Substitutions in a minibinder designed against a SnoaL-like protein

The target is a SnoaL-like protein from Panacagrimonas perspica.

Target sequence: MSRNRETPLDKLLSAVQAGSVEGALAYLAPDARVRGSSEKQDTERPLAAFLRELIAGNPALVVRIRRSFRGGTRGVAQVTLDGLQSLPGSDAANVAGMWIDQAWVAVDRDGRIETLELHWCREQWARRREVHVHGPAAEAA

Starting minibinder sequence: MKRLRLSADVDAALVIPLSDGSTPVVFLDAGEEVEIEVPDDVEVRITFFDPDGDAGEVDLDDVEDDEVEVRLRNGAVLRIRR

In silico complex, binder last:
């Protein structure tokens, strides 16, 4: 049995890291959907469109899969996105120059992802926006 | 809000869809206990994923005990405490 078995989600994330829109879309089922693509609680939107925007908007993107899990038709990945310049559905000022920790939860069938949910650390996100507004200057120190 | 204390004897991912539309996702190190708060009036279902590709589910609305164990076929255990 394979000891290094990648899930469809792992393969998708590797293609995103490689900056390959065509490679990423190859792991999608027809009409695949994504939810949670914005920290502002998004409705479902086409996953293909989200991936095109993510890859095209972030030529220096670094994707780190910290842990990956599979159960039946579900995959879960603990992911860090770094080198972001934009994130689809989010204000660019909120993401530029920072890294974001997320959970990516996918349902797959026949090796292709049908749905993807993105989950954000709200406290991490709020803290980073606060630092950006005031800066990391140590004028009080 | 109600509190849930979650631990597993293996590294694990927990996906917790709530009836209000949110889905907390919790990553556990083996032996770590994590506490989350959820609204009092939501249904809570937990899917427990282990590193070996096994998974289990529990619907907490079906359980009245303060402590619940979910055991996977491979012996991995999730404990849920209120």
């Amino acid at each position: 049995m394979s000891r290094n078995r990648e899930t469809p989600l792992d393969k998708l994330l590797s293609a995103v890291q490689a900056g390959s829109v065509e490679g990423a879309l190859a792991y999608l089922a027809p009409d695949a959907r994504v939810r949670g693509s914005s920290e502002k609680q998004d409705t479902e939107r086409p996953l293909a469109a989200f991936l095109r925007e993510l890859i095209a908007g972030n030529p220096a993107l670094v994707v780190r899969i910290r842990r990956s899990f599979r159960g039946g038709t579900r995959g879960v990945a603990q992911v860090t996105l770094d080198g972001l310049q934009s994130l689809p559905g989010s204000d660019a000022a909120n993401v530029a120059g920072m890294w974001i920790d997320q959970a990516w939860v996918a349902v797959d069938r026949d090796g292709r992802i049908e749905t993807l949910e993105l989950h954000w650390c709200r406290e991490q996100w709020a803290r980073r926006r606060e630092v950006h507004v005031h800066g990391p200057a140590a004028e009080a120190a | 809000m109600k509190r849930l204390r979650l631990s597993a004897d293996v590294d694990a991912a927990l996906v917790i869809p709530l009836s209000d539309g949110s889905t907390p996702v919790v990553f556990l190190d083996a032996g770590e206990e994590v506490e989350i708060e959820v609204p009092d009036d939501v249904e809570v279902r937990i899917t427990f994923f282990d590193p070996d590709g096994d998974a289990g589910e529990v619907d907490l609305d079906d359980v009245e005990d303060d402590e619940v164990e979910v055991r996977l076929r491979n012996g991995a255990v999730l404990r849920i405490r209120r």

All structures and effects on binding described here are computational predictions, not measurements.

The first variant, F27->S, scores far below the starting design, which serves as the baseline. In the baseline, F27 projects from binder strand 3 and packs against target F69, V76, A77, Q78 and A103. With serine, the binder has no reliably modelled position on the target. A small polar side chain probably cannot cover this largely nonpolar patch.

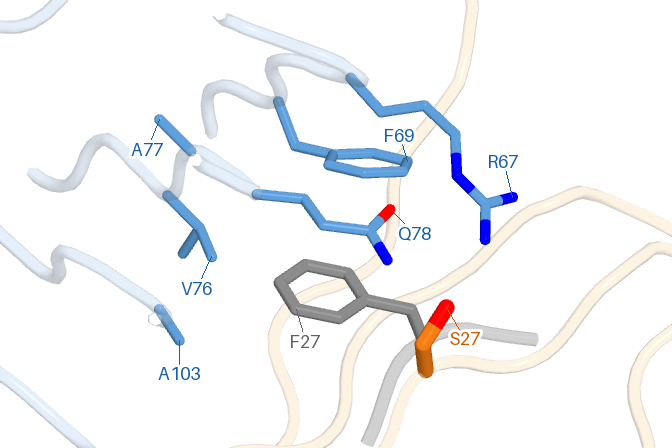
F27->S overlaid on the baseline pose near target F69, V76 and A103, with the old side chain gray, the new one orange and target residues blue. Here and below, any dashes link polar atoms that lie close in one sampled model; only those that persist from model to model count as bonds in the text.

With D11->F, predicted binding is much weaker. D11 lies in a binder loop and only grazes target R67 and F69, yet its replacement leaves the docking uncertain. So light a contact does not explain the size of the effect; the loop may need a small or acidic residue.

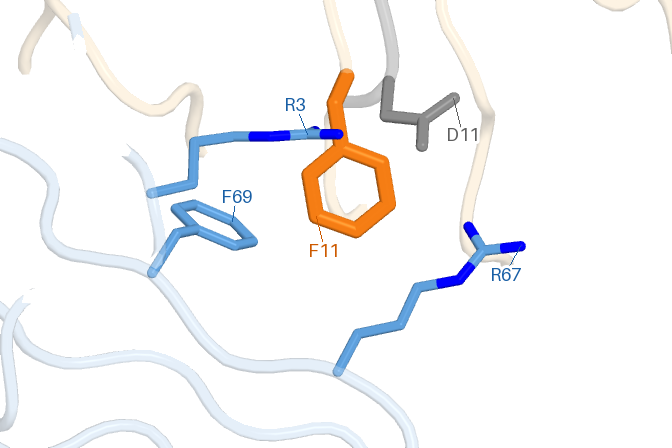
D11->F beside target R3, R67 and F69.

The combination of A13->R, F49->K and E57->T is predicted to be severely damaging. A13, on binder strand 2, rests against target F69 and V76, while F49, on strand 5, covers target F69, R70, G71, R74 and V76. Binder E57 has no consistent contact at this stage. No well-defined complex emerges, plausibly because positive charges replace nonpolar groups near target arginines, although the individual effects cannot be separated.

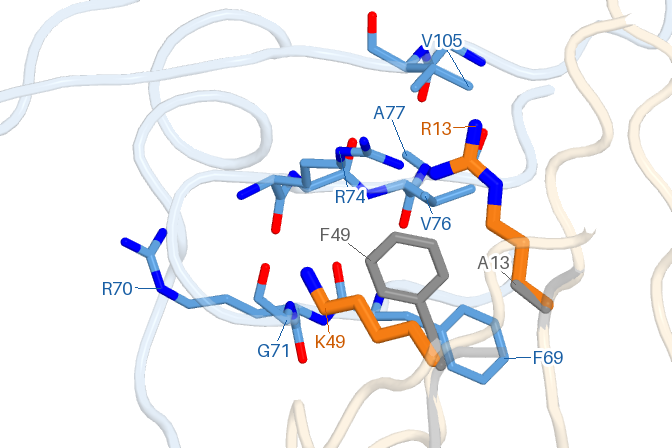
F49->K and A13->R overlaid on the baseline pose, with target residues including F69, R70, R74 and V76.

The modelled interface deteriorates sharply with T23->Y. On binder strand 3, T23 packs against target H119 and also forms a hydrogen bond to it involving the backbone. The tyrosine variant does not settle into a dependable binding mode, suggesting that this close approach suits a compact side chain better than a large ring.

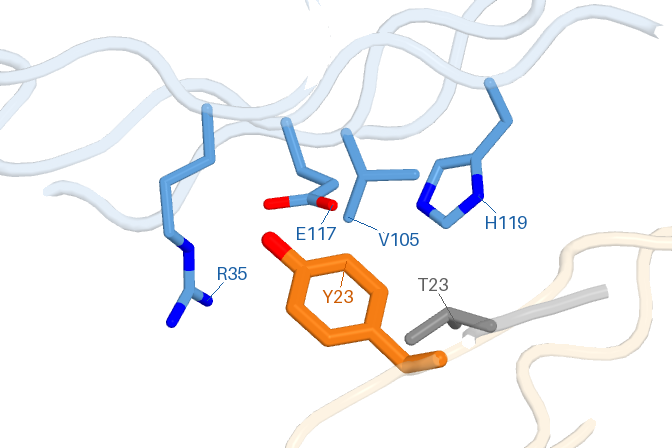
T23->Y with target R35, V105, E117 and H119.

F27->Y scores far below the baseline. Tyrosine retains the ring that lies against target F69, V76 and A103, but the placement of the binder becomes uncertain. The added hydroxyl may lack room or a hydrogen-bond partner. Together with the serine result, this suggests that the site needs both bulk and nonpolar character.

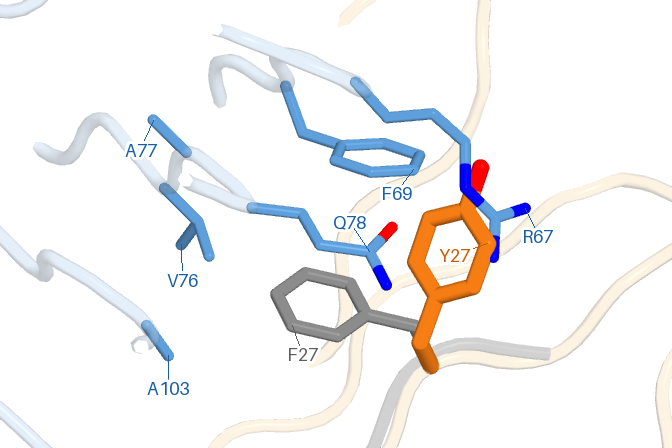
F27->Y overlaid on the baseline pose among target R67, F69, V76, A77, Q78 and A103.

Predicted binding is also much weaker for L28->F. L28, on binder strand 3, engages target R67 through a backbone hydrogen bond, which phenylalanine could in principle preserve. The variant nevertheless yields no credible docking. The leucine side chain may help hold the strand in shape, a role that its target contact does not reveal.

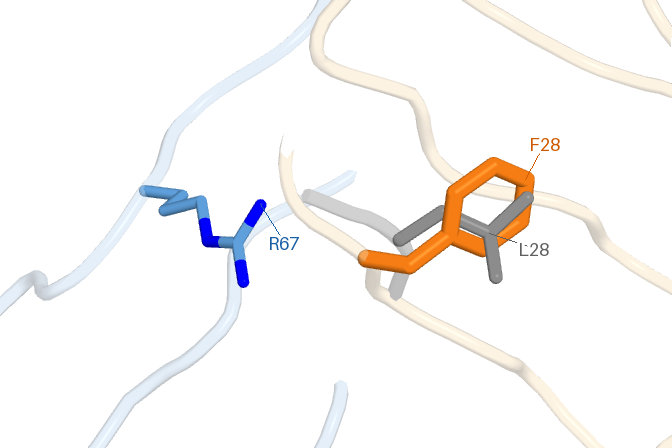
L28->F next to target R67.

At the same position, L28->Q is predicted to be highly damaging. The complex is again too uncertain to show whether the bond to target R67 survives. Since both an aromatic and a polar replacement fare poorly, leucine's combination of shape and hydrophobicity probably matters.

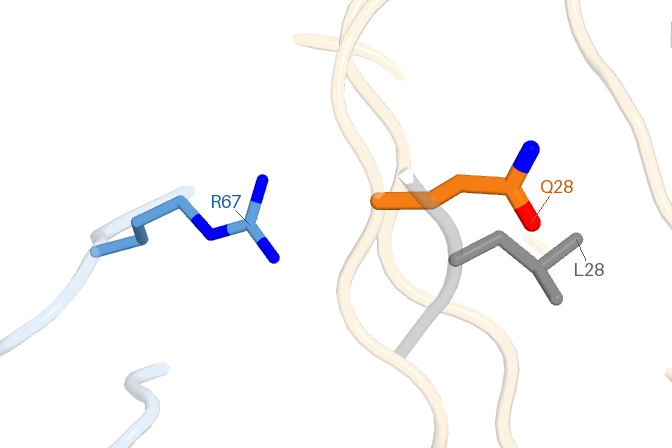
L28->Q next to target R67.

With P17->R, the modelled interface improves. P17, on binder strand 2, makes no lasting contact with the target, whereas the arginine forms a salt bridge with target E117. The long, positive side chain appears to extend the interface to a previously unused acidic partner, and removing proline may also suit the strand. This variant becomes the baseline.

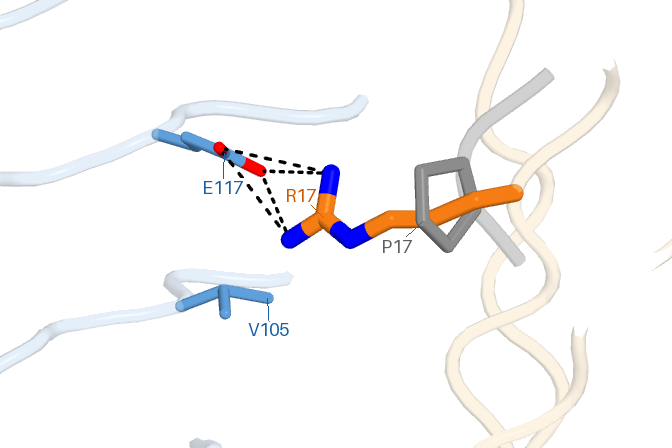
P17->R with target V105 and E117.

Together, S7->E, P39->D and P51->D score above the new baseline. Binder positions 7, on strand 1, and 39, in a loop, have no steady target contact before or after. In another loop, P51 brushes target N4 and F69, while D51 brushes only F69, and the binder shifts on the target. These contacts do not account for the gain, which cannot be assigned to any one substitution. Added negative charge may complement the arginine-rich site. All three are carried forward.

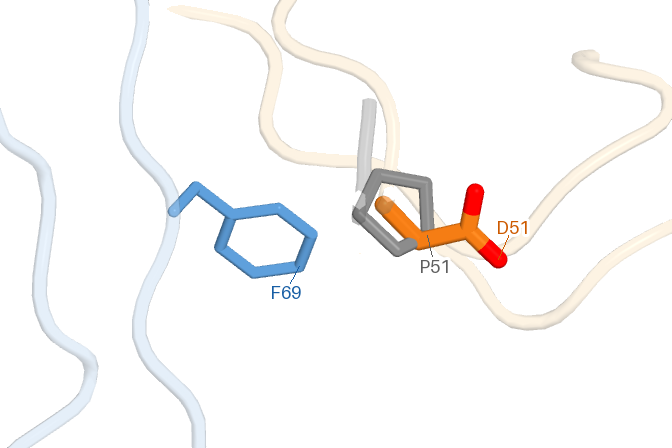
P51->D near target F69, with the previous binder overlaid on the new pose.

Predicted binding is weaker with N74->D. This binder loop position makes no sustained target contact as either residue. The binder moves, and its D51 now packs against target F69, but the contacts offer no clear reason for the decline. Extra negative charge is evidently not enough in itself, and the baseline keeps N74.

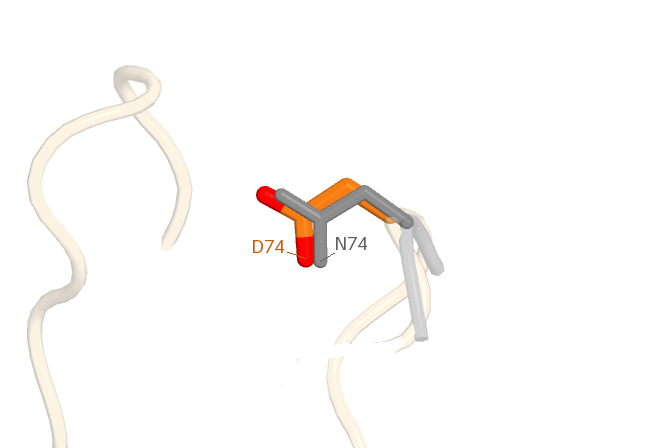
N74->D with the previous binder overlaid on the new pose and no target residue close enough to be drawn.

A variant combining M1->Y, D29->E and A55->T scores far below the baseline. Binder position 1 has no regular target contact in either form. In the loop after strand 3, D29 forms a salt bridge with target R67, which E29 only grazes. On strand 6, T55 packs against target G71, which A55 touches lightly. Loss of the salt bridge is a plausible cause, since a longer side chain can misplace the same charge, but crowding at G71 may also contribute.

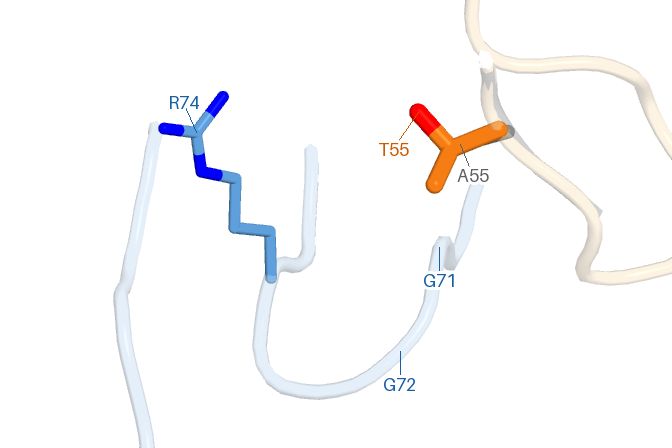
A55->T near target G71, G72 and R74.

A13->L is predicted to be strongly damaging. The binder's alanine methyl group fits against target F69 and V76, and with leucine no reliable complex is obtained. Because leucine is also nonpolar, size is the likely problem. The earlier variant containing arginine here is consistent with a tight space.

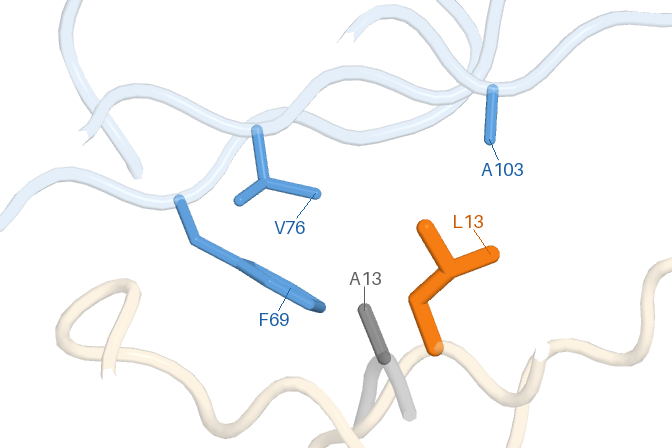
A13->L facing target F69, V76 and A103.

The modelled interface deteriorates markedly when E32->D is paired with F49->R. In this baseline, binder loop residue E32 forms a salt bridge with target R122, and F49 packs over the surface around target G71 and V76. The variant's orientation is unresolved. Aspartate may be too short for the bridge, and arginine may be repelled by target R70 and R74; either could be responsible.

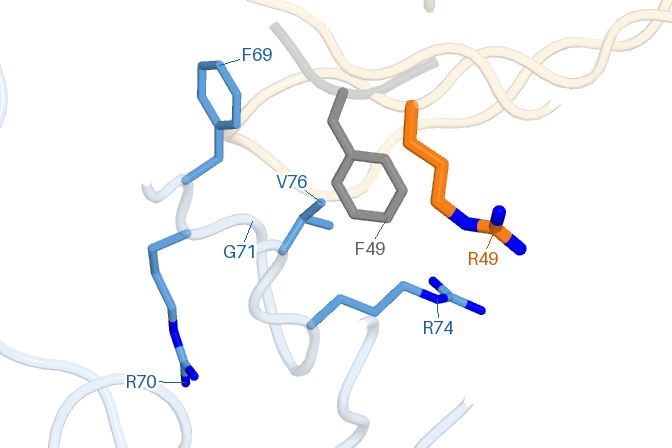
F49->R with target F69, R70, G71, R74 and V76.

With R17->E, V25->M and D54->V, predicted binding is far weaker. Binder R17 pairs with target E117, although it also lies near the like charge of target R35. V25, on strand 3, packs against target A103 and H119, and D54, on strand 6, shares a backbone-to-backbone hydrogen bond with target R70. The variant has no trustworthy docked arrangement. Charge reversal, a longer side chain at 25 and disturbance of the backbone pairing are all possible causes.

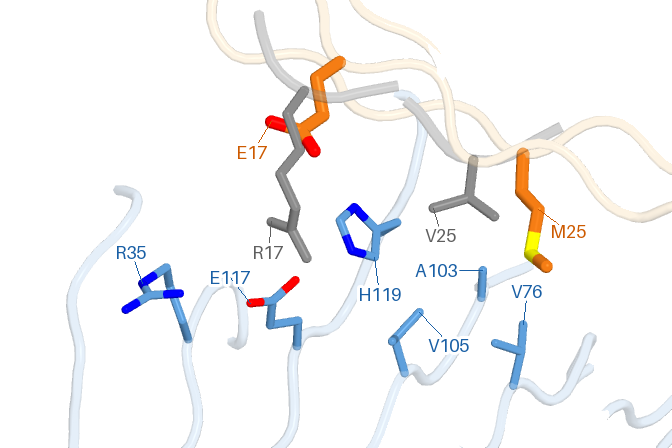
V25->M and R17->E with target residues including R35, A103, E117 and H119.

P24->K combined with N74->D is predicted to be advantageous. P24, on binder strand 3, packs against target W125, whereas K24 has no persistent contact. Position 74 still makes none, and the binder shifts. Since N74->D alone scores below the same baseline, P24->K makes the difference in this pair, though it is untested by itself. The contacts do not explain why; removing proline may let the strand sit more favorably. Both substitutions enter the baseline.

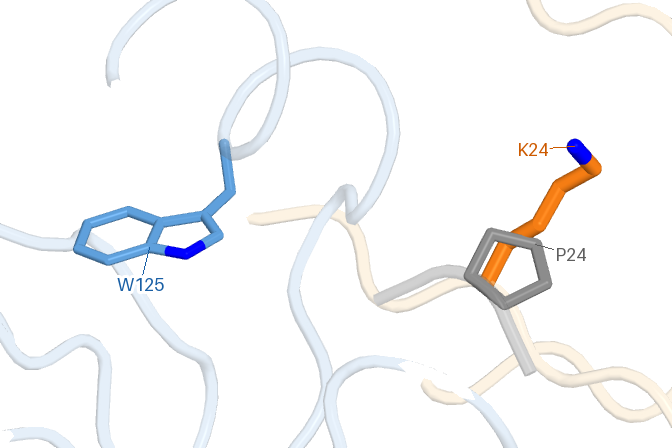
P24->K near target W125.

The pair L28->E and F49->Y scores far below this baseline. E28 preserves the backbone hydrogen bond to target R67. Y49 still packs against target G71, R74 and V76, but loses the contacts that phenylalanine makes with F69 and R70. A salt bridge between binder E57 and target R74 also disappears. The hydroxyl may displace the ring, but other replacements of L28 are damaging on their own, so the loss cannot be attributed to tyrosine alone.

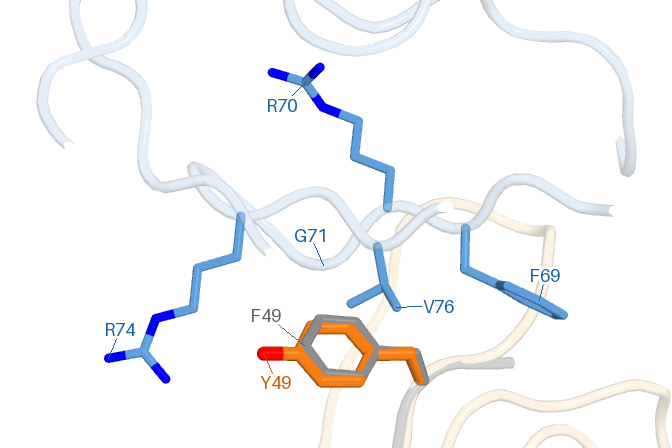
F49->Y with target F69, R70, G71, R74 and V76.

G53->S with D54->N is predicted to be tolerated, scoring about level with the baseline. On binder strand 6, G53 lightly touches target R70, G71 and G72, while S53 packs against R70. Position 54 now only skims target R70 and G71, as either aspartate or asparagine. This margin of the interface appears to accept modest changes without benefiting from them, and the baseline is retained.

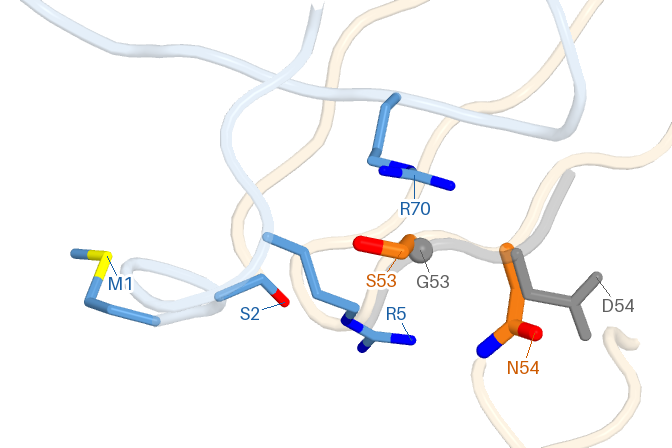
G53->S and D54->N with target M1, S2, R5 and R70.

For G53->H, predicted binding is much weaker. Histidine replaces glycine's light contacts with a backbone-to-backbone hydrogen bond to target G72, so the new contact does not explain the result. Given that serine is accepted in the preceding variant, the larger ring may be hard to accommodate here.

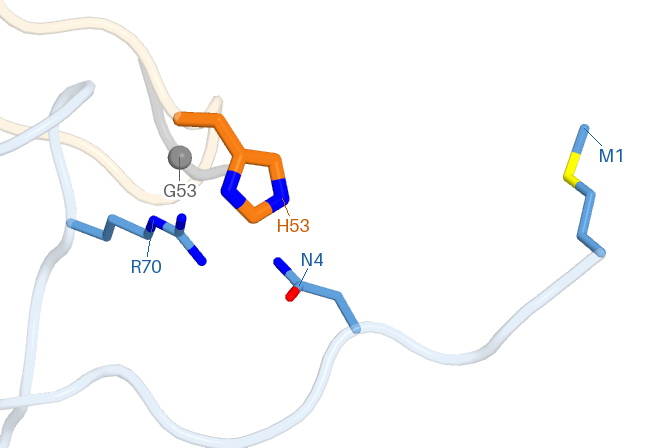
G53->H with target M1, N4 and R70.

The modelled interface deteriorates with A12->S and R17->E. On binder strand 2, A12 grazes target F69, and S12 grazes both R67 and F69. The binder shifts, and position 17 exchanges its salt bridge with target E117 for one with target R74. The new pairing apparently does not compensate, in keeping with the earlier gain from arginine, although a contribution from serine cannot be excluded.

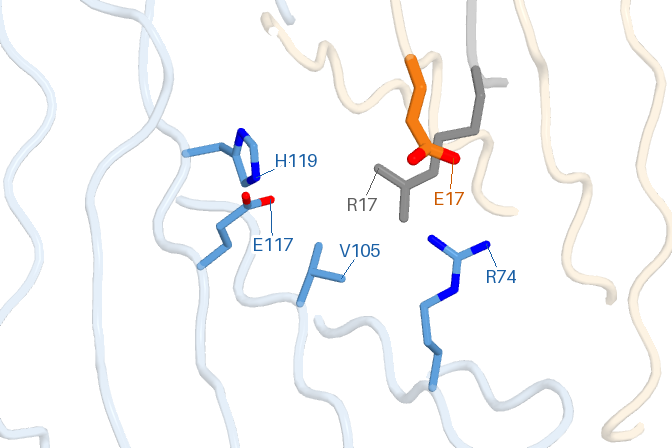
R17->E with target R74, V105, E117 and H119.

The best design overall is the baseline established by P24->K and N74->D, which also carries P17->R, S7->E, P39->D and P51->D. It scores far above the starting design, and its interface is predicted with confidence.

Final minibinder sequence: MKRLRLEADVDAALVIRLSDGSTKVVFLDAGEEVEIEVDDDVEVRITFFDDDGDAGEVDLDDVEDDEVEVRLRDGAVLRIRR

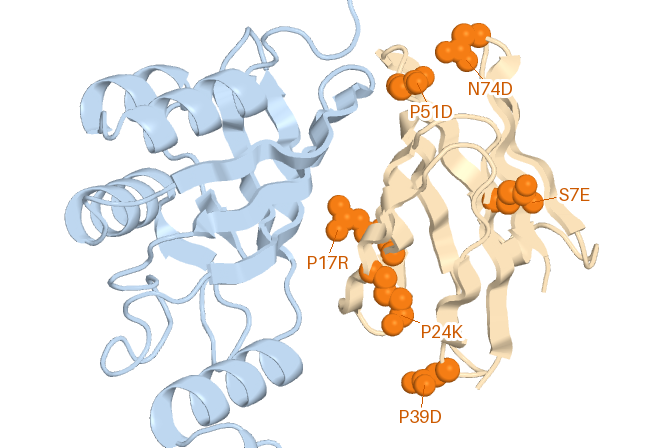
The final complex, with the target pale blue, the binder pale orange and side chains that differ from the start shown as orange spheres.

For this target, the predictions favor a binder sheet with closely fitted nonpolar side chains over target F69, V76 and A103. Binder F27 and F49 supply the broad packing, with phenylalanine preferred at both, although the evidence at 49 comes only from combined substitutions. Position 13 favors a residue as small as alanine. Compact T23 and V25 lie against target H119, and position 28 favors leucine even though its bond to target R67 runs through the backbone.

Around this center, the favored design pairs binder R17 with target E117, binder D29 with target R67 and binder E57 with target R74. Of these, only the arginine is supported by a single substitution. The predictions argue against extra bulk at binder positions 11, 13, 23 and 53, polar groups at 27, and probably positive charge at 49 or negative charge at 17. Substitutions with little direct contact, including replacements of proline, can accompany gains, but their effects depend on context, and an added contact does not by itself imply stronger predicted binding.